Side-chain preferences of a nanobody against a Dyadobacter hemin receptor

A methionine on one helix of the Dyadobacter hemin receptor lies amid the site considered here, with lysines, glutamates and a tyrosine nearby. The binder is a nanobody, and both chains are numbered sequentially, without an antibody scheme. All structures, and the effect of every change, are computed rather than measured.

Target sequence: MTDSKILIIKNSWFHIINNTENAGEYFYQVLFQLDPSLKPMFKTNTEEQSKKLVMMLSYVISKLNVLDQIMPQIEGLAQRHTKYGVSPDHYQIVGQALIQMLEYKLEKHWNEEIKAAWLEVYTILSGAMIQSTSEVYNV

Starting nanobody: EVQLVESGGGLVQAGGSLRLSCVASGIPVDEMILAWYRQPPGNERDWVATIYQELILYADSVKGRFTVSRDNAKNTLYLQMNSLEPEDTATYYCWDMLDDIWGQGTLVTVSS

Predicted starting complex, target first:
Amino acid sequence: MTDSKILIIKNSWFHIINNTENAGEYFYQVLFQLDPSLKPMFKTNTEEQSKKLVMMLSYVISKLNVLDQIMPQIEGLAQRHTKYGVSPDHYQIVGQALIQMLEYKLEKHWNEEIKAAWLEVYTILSGAMIQSTSEVYNV
Amino acid sequence: EVQLVESGGGLVQAGGSLRLSCVASGIPVDEMILAWYRQPPGNERDWVATIYQELILYADSVKGRFTVSRDNAKNTLYLQMNSLEPEDTATYYCWDMLDDIWGQGTLVTVSS
Repeated sequence: MTDSKILIIKNSWFHIINNTENAGEYFYQVLFQLDPSLKPMFKTNTEEQSKKLVMMLSYVISKLNVLDQIMPQIEGLAQRHTKYGVSPDHYQIVGQALIQMLEYKLEKHWNEEIKAAWLEVYTILSGAMIQSTSEVYNV
Repeated sequence: EVQLVESGGGLVQAGGSLRLSCVASGIPVDEMILAWYRQPPGNERDWVATIYQELILYADSVKGRFTVSRDNAKNTLYLQMNSLEPEDTATYYCWDMLDDIWGQGTLVTVSS
């Protein structure tokens, strides 16, 4: 990822968390509209899951310039999600919900440059999470 | 190796206040995603609050009554609990989200 794309992602995310509310709640609302069968897979209540999502995204975004240093933690998260039934197909639906939440929360600030930056980082992260689960099963 | 040790629990009357501590070792607390959970007797663990950097999020049930803070020099996370109610009775845990590490807990009993 380029430094300019990293800055786009940081600025857009910090705009959302500083100037809007309930980004995580909106994400899960969209996610469950896209695929209602996902709802039972999230055993904790939506409030808790929404706050965990916001915290995890904030952590990852703060570390985008050193993403390779946090990959073990991201891979550990992916392995725990696999134990709870999350599959590679679910990451595509998650990506759609993420983009829709960003578009909604950014409103008039949303543009194709921001969308492209977020799709790139999501492709990197979801690819690493999918690869990690495949390696676990191939042992 | 990350370790978390909670302390500060005890018996307190309804309406009272109590401050819990979670001392971390192995990683600076300002680099962690830390959470407070509580487990009422005979129940599952409930989320209370989470902190990362300057972002602090609270469960609706404790918002306005509980405050999370940290002291980076002491590598310690705090939970200030005010206006305590009997339903706040629980074992309180701190949790390192990224490493999936829990402390051993500290018991808070709120009497009527």

In the starting model, the target's Met55 meets the binder's Ile33, Thr50, Leu55 and Leu57. The nanobody framework reaches the target's Glu47 and Glu48, while CDR3 extends from its Lys52 to its Arg80. Each variant is built on, and compared with, the best design so far, called the incumbent.

For Y52N, the prediction is that binding deteriorates. In CDR2, the binder's Tyr52 lies against the target's Ser58, Tyr59 and Ser62, hydrogen-bonding to Ser62. Asparagine reaches only the target's Met55, and a hydrogen bond to that backbone apparently cannot replace the ring's coverage.

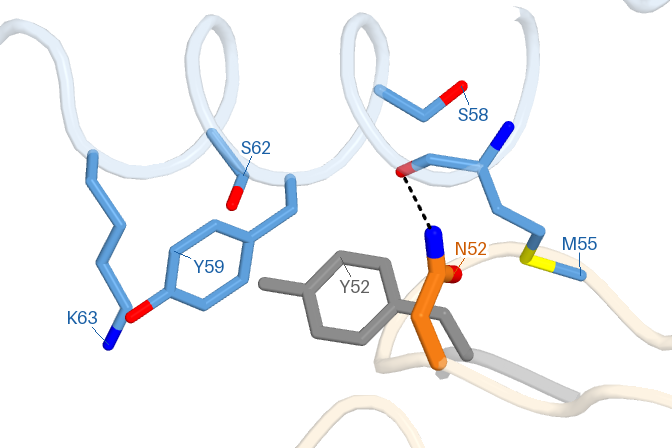
Y52N beside the target's Met55, Ser58, Tyr59 and Ser62, with the old side chain gray, the new one orange and target residues blue. These views use one predicted model apiece and draw its polar contacts as dashes; the discussion ignores those that don't recur across predictions.

After I33W/L55Y/L57Y, the binder is expected to show a large loss in affinity. All three original side chains touch the target's Met55, and the variant cannot be placed reliably. The added rings may crowd this patch, though no single change can be blamed.

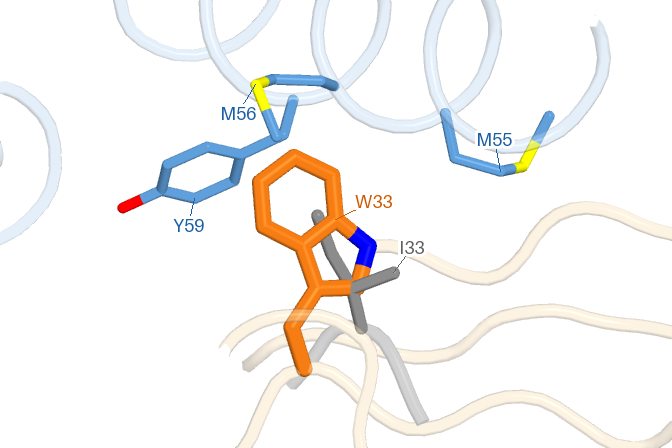
I33W with the target's Met55, Met56 and Tyr59.

What L57F/M97Q does to predicted binding is strengthen it. Phe57 in CDR2 keeps leucine's partners on the target, Lys51, Val54 and Met55, perhaps covering them more fully. In CDR3, Gln97 gives up methionine's contacts with the target's Met56 and Arg80 but hydrogen-bonds to its Lys52 backbone. The binder's Glu31 also gains a salt bridge to the target's Lys63. The changes share the credit, and both enter the incumbent.

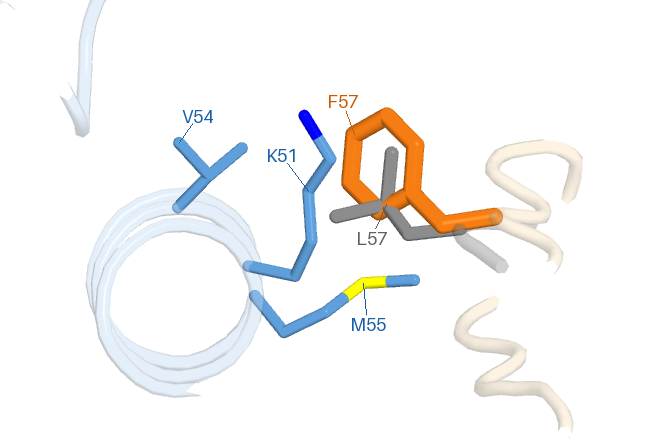
L57F with the target's Lys51, Val54 and Met55.

With Q97W, modelled binding deteriorates sharply. Tryptophan spreads over the target's Lys52, Met55 and Met56 and bonds to Arg80 through its own backbone, but forfeits glutamine's hydrogen bond. The binder's Tyr52, Leu55 and Trp95 each lose a contact, suggesting that the bulky ring unsettles its neighbours.

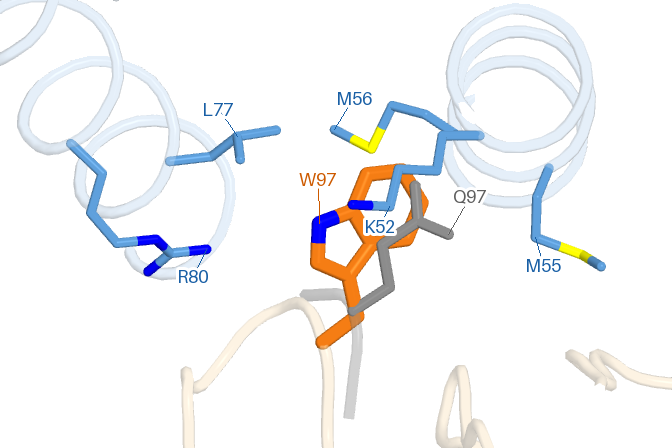
Q97W with the target's Lys52, Met55, Met56 and Arg80.

After I33V/I56P/L98I, computed affinity falls far below the incumbent's, and no dependable binding geometry emerges. Valine shortens the CDR1 side chain that meets the target's Met55 and Tyr59, proline may distort CDR2, and isoleucine reshapes a CDR3 contact. This variant alone cannot separate them.

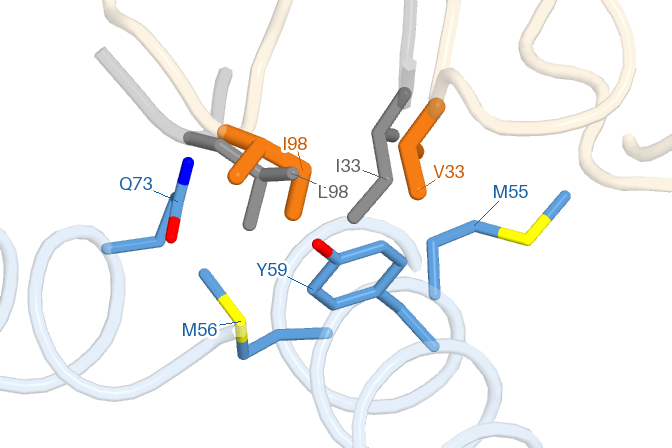
L98I and I33V with the target's Met55, Met56, Tyr59 and Gln73.

The effect of L98I alone is to strengthen predicted binding. Isoleucine keeps the contact with the target's Tyr59 and the backbone hydrogen bond to its Arg80, while trading Met56 for Gln73. The binder's Ile33 now reaches that Met56, so the branching may let neighbours fit better. The change is retained, and the preceding loss probably traces to I33V, I56P or both.

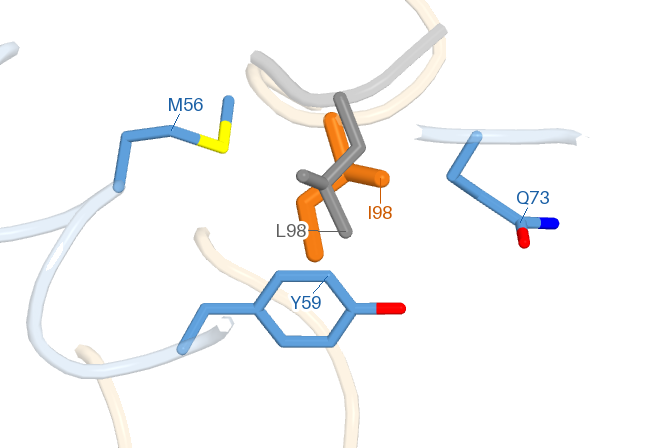
L98I with the target's Met56, Tyr59 and Gln73.

For T50N/L55I/D99N, the model indicates that binding improves. In CDR2, Asn50 touches the target's Met55 as threonine did, and Ile55 adds the target's Phe14 to leucine's partners, Ile17 and Met55. Asn99 in CDR3 only grazes the target's Arg80, while the binder's Asp60 regains a backbone hydrogen bond to the target's Glu47. Wider hydrophobic contact is a plausible cause, but no change is isolated, and all three are carried forward.

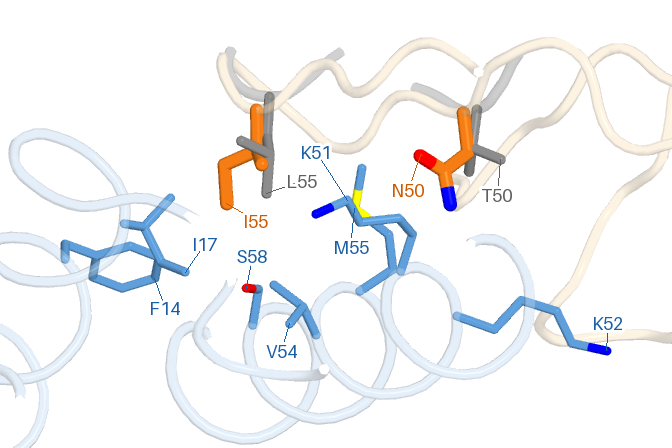
L55I and T50N with the target's Phe14, Ile17, Lys52 and Met55.

After Y52F/F57L, the binder is predicted to lose affinity. Phe52 still covers the target's Ser58, Tyr59 and Ser62, but lacks the hydroxyl that bonded to Ser62 and leaves Met55. Leu57 keeps the same partners with a smaller side chain. Either change could contribute.

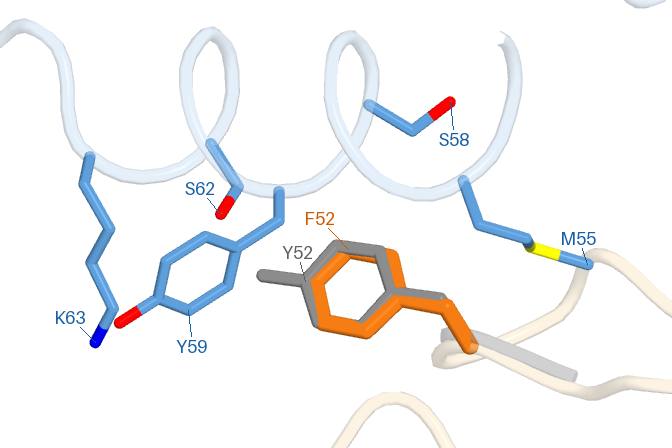
Y52F with the target's Met55, Ser58, Tyr59 and Ser62.

What Y52K does to modelled binding is weaken it. Lysine's chain runs along the target's Met55, Ser58 and Tyr59 but misses Ser62 altogether. A new salt bridge from the binder's Asp100 to the target's Arg80 does not appear to compensate.

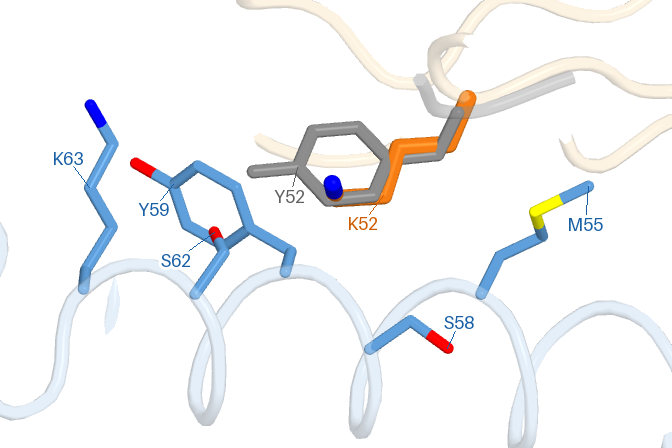
Y52K with the target's Met55, Ser58, Tyr59 and Ser62.

With N50E/W95E/D100Y, predicted binding deteriorates. Glu50 forms a salt bridge with the target's Lys52, but Glu95 abandons tryptophan's contact with that lysine, and Tyr100 merely takes aspartate's place against the target's Arg80. The framework's Tyr37 switches from the target's Glu48 to its Lys52, and Trp47 leaves the target's Glu47. These losses seem to outweigh the new charge pair.

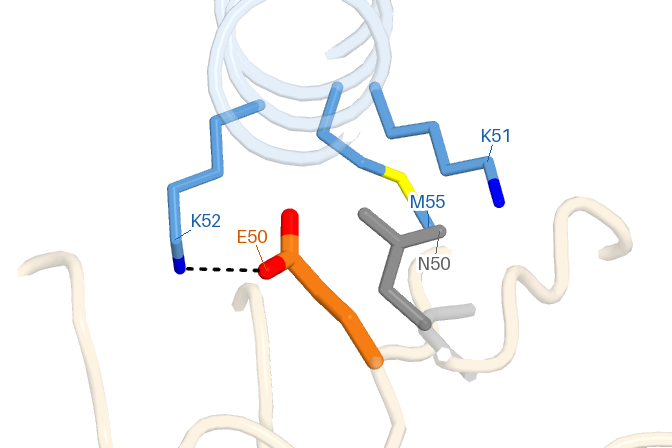
N50E with the target's Lys51, Lys52 and Met55.

After Y52T/Y58R/A59H, a large loss in affinity is expected. Threonine retains only the target's Met55 from tyrosine's broad footprint. The binder's Arg58 and His59 find no stable partner, where their predecessors brushed the target's Glu47, and its Asp60 loses the backbone bond there. Both ends of this CDR2 stretch seem to loosen.

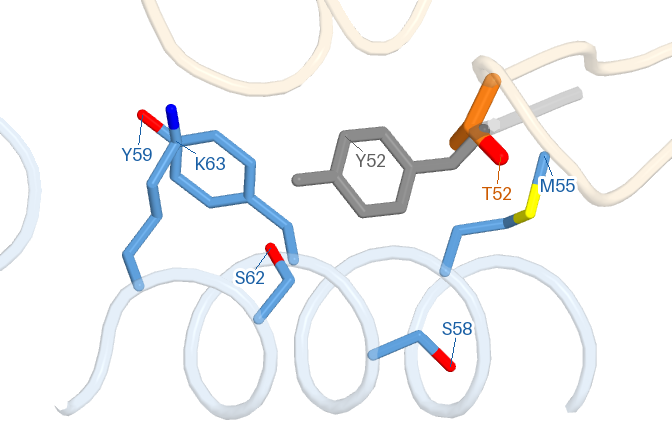
Y52T with the target's Met55, Ser58, Tyr59 and Ser62.

The effect of I33Q/Y52V/I55V is to weaken computed binding greatly. Gln33 exchanges nonpolar contact with the target's Met55 for a hydrogen bond to its backbone. Val52 falls short of the target's Tyr59 and Ser62, and Val55 keeps only its Ile17. The binder's Phe57 also leaves Met55, so despite new contacts from its Gln53 and Gln97, the methionine's hydrophobic surround appears eroded.

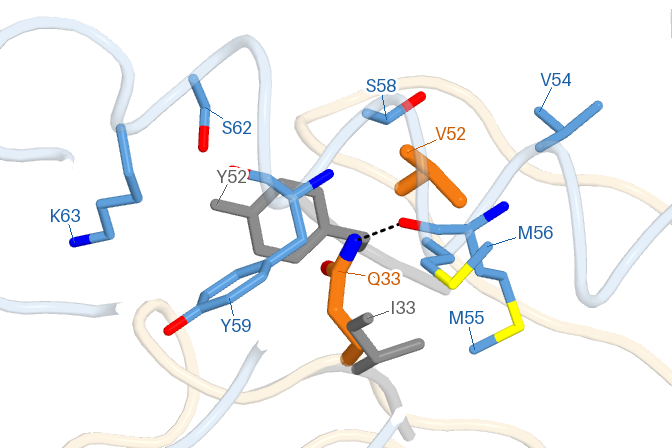
Y52V and I33Q with the target's Met55, Ser58, Tyr59 and Ser62.

For I56R, predicted binding holds about steady. Either side chain at this CDR2 position only skims the target's Met55, which probably explains why so different a residue is tolerated. The incumbent keeps isoleucine.

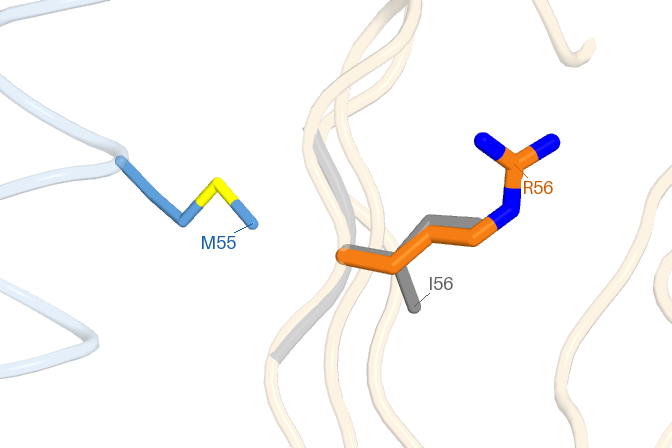
I56R with the target's Met55.

After I51L, the binder shows approximate parity with the incumbent in modelled affinity. This CDR2 position is also marginal to the target's Met55 before and after, and the conservative change is not retained.

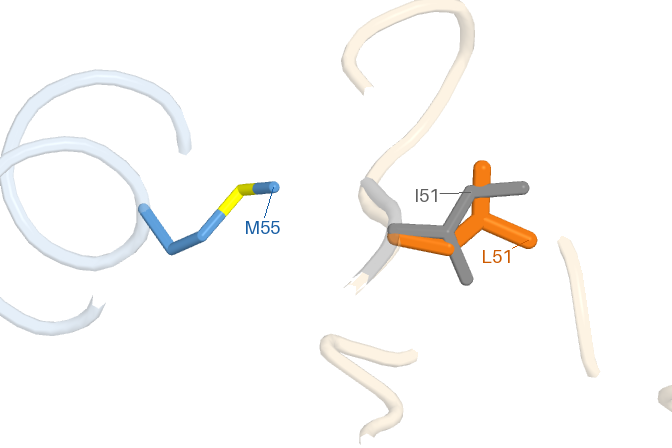
I51L with the target's Met55.

What I33R/Y52F/F57L does to predicted binding is weaken it severely, leaving no trustworthy docked structure. Y52F/F57L cost less on the same incumbent, so the further loss points to Arg33. A long, charged side chain probably fits poorly where isoleucine rests against the target's Met55 and Tyr59.

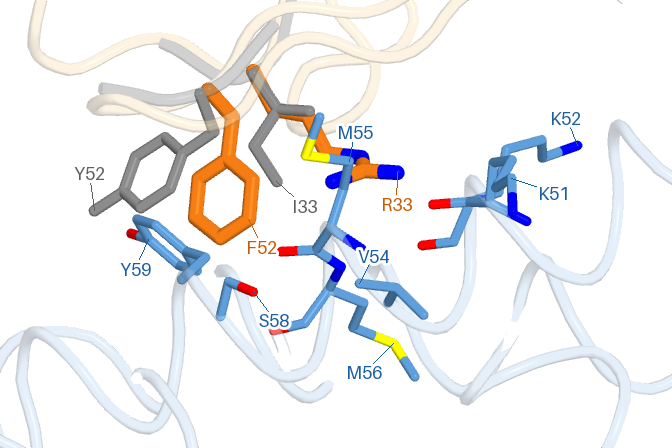
Y52F and I33R, laid onto the earlier design's pose, with the target's Met55, Met56, Ser58 and Tyr59.

The best design overall carries T50N/L55I/L57F/M97Q/L98I/D99N. Its interface is modelled with confidence, and its predicted binding is far stronger than that of the starting nanobody.

Final nanobody: EVQLVESGGGLVQAGGSLRLSCVASGIPVDEMILAWYRQPPGNERDWVANIYQEIIFYADSVKGRFTVSRDNAKNTLYLQMNSLEPEDTATYYCWDQINDIWGQGTLVTVSS

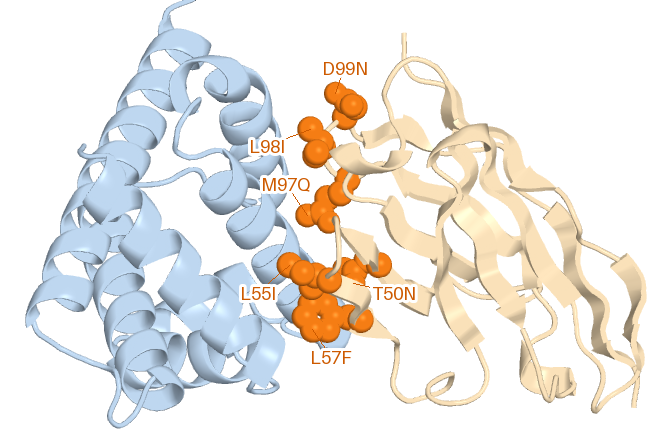
The final complex, with the target pale blue, the binder pale orange and side chains that differ from the start as orange spheres.

The predictions favor a close, largely hydrophobic collar around the target's Met55, formed by the binder's Ile33, Ile55 and Phe57, with Asn50 alongside. Binder position 52 is best served by tyrosine, whose ring covers the target's Ser58 and Tyr59 and whose hydroxyl reaches Ser62; every variant replacing it fares worse. In CDR3, the models prefer glutamine at 97, bonded to the target's Lys52 backbone, and isoleucine at 98, against its Tyr59 and Gln73. The binder's Tyr37, Trp47 and Trp95 seem worth preserving along the target's stretch from Glu47 to Lys52, whereas binder positions 51 and 56 tolerate leucine and arginine respectively. The predictions disfavor arginine at 33, tryptophan at 97, several new rings introduced together around the methionine, and salt bridges gained at the expense of established packing.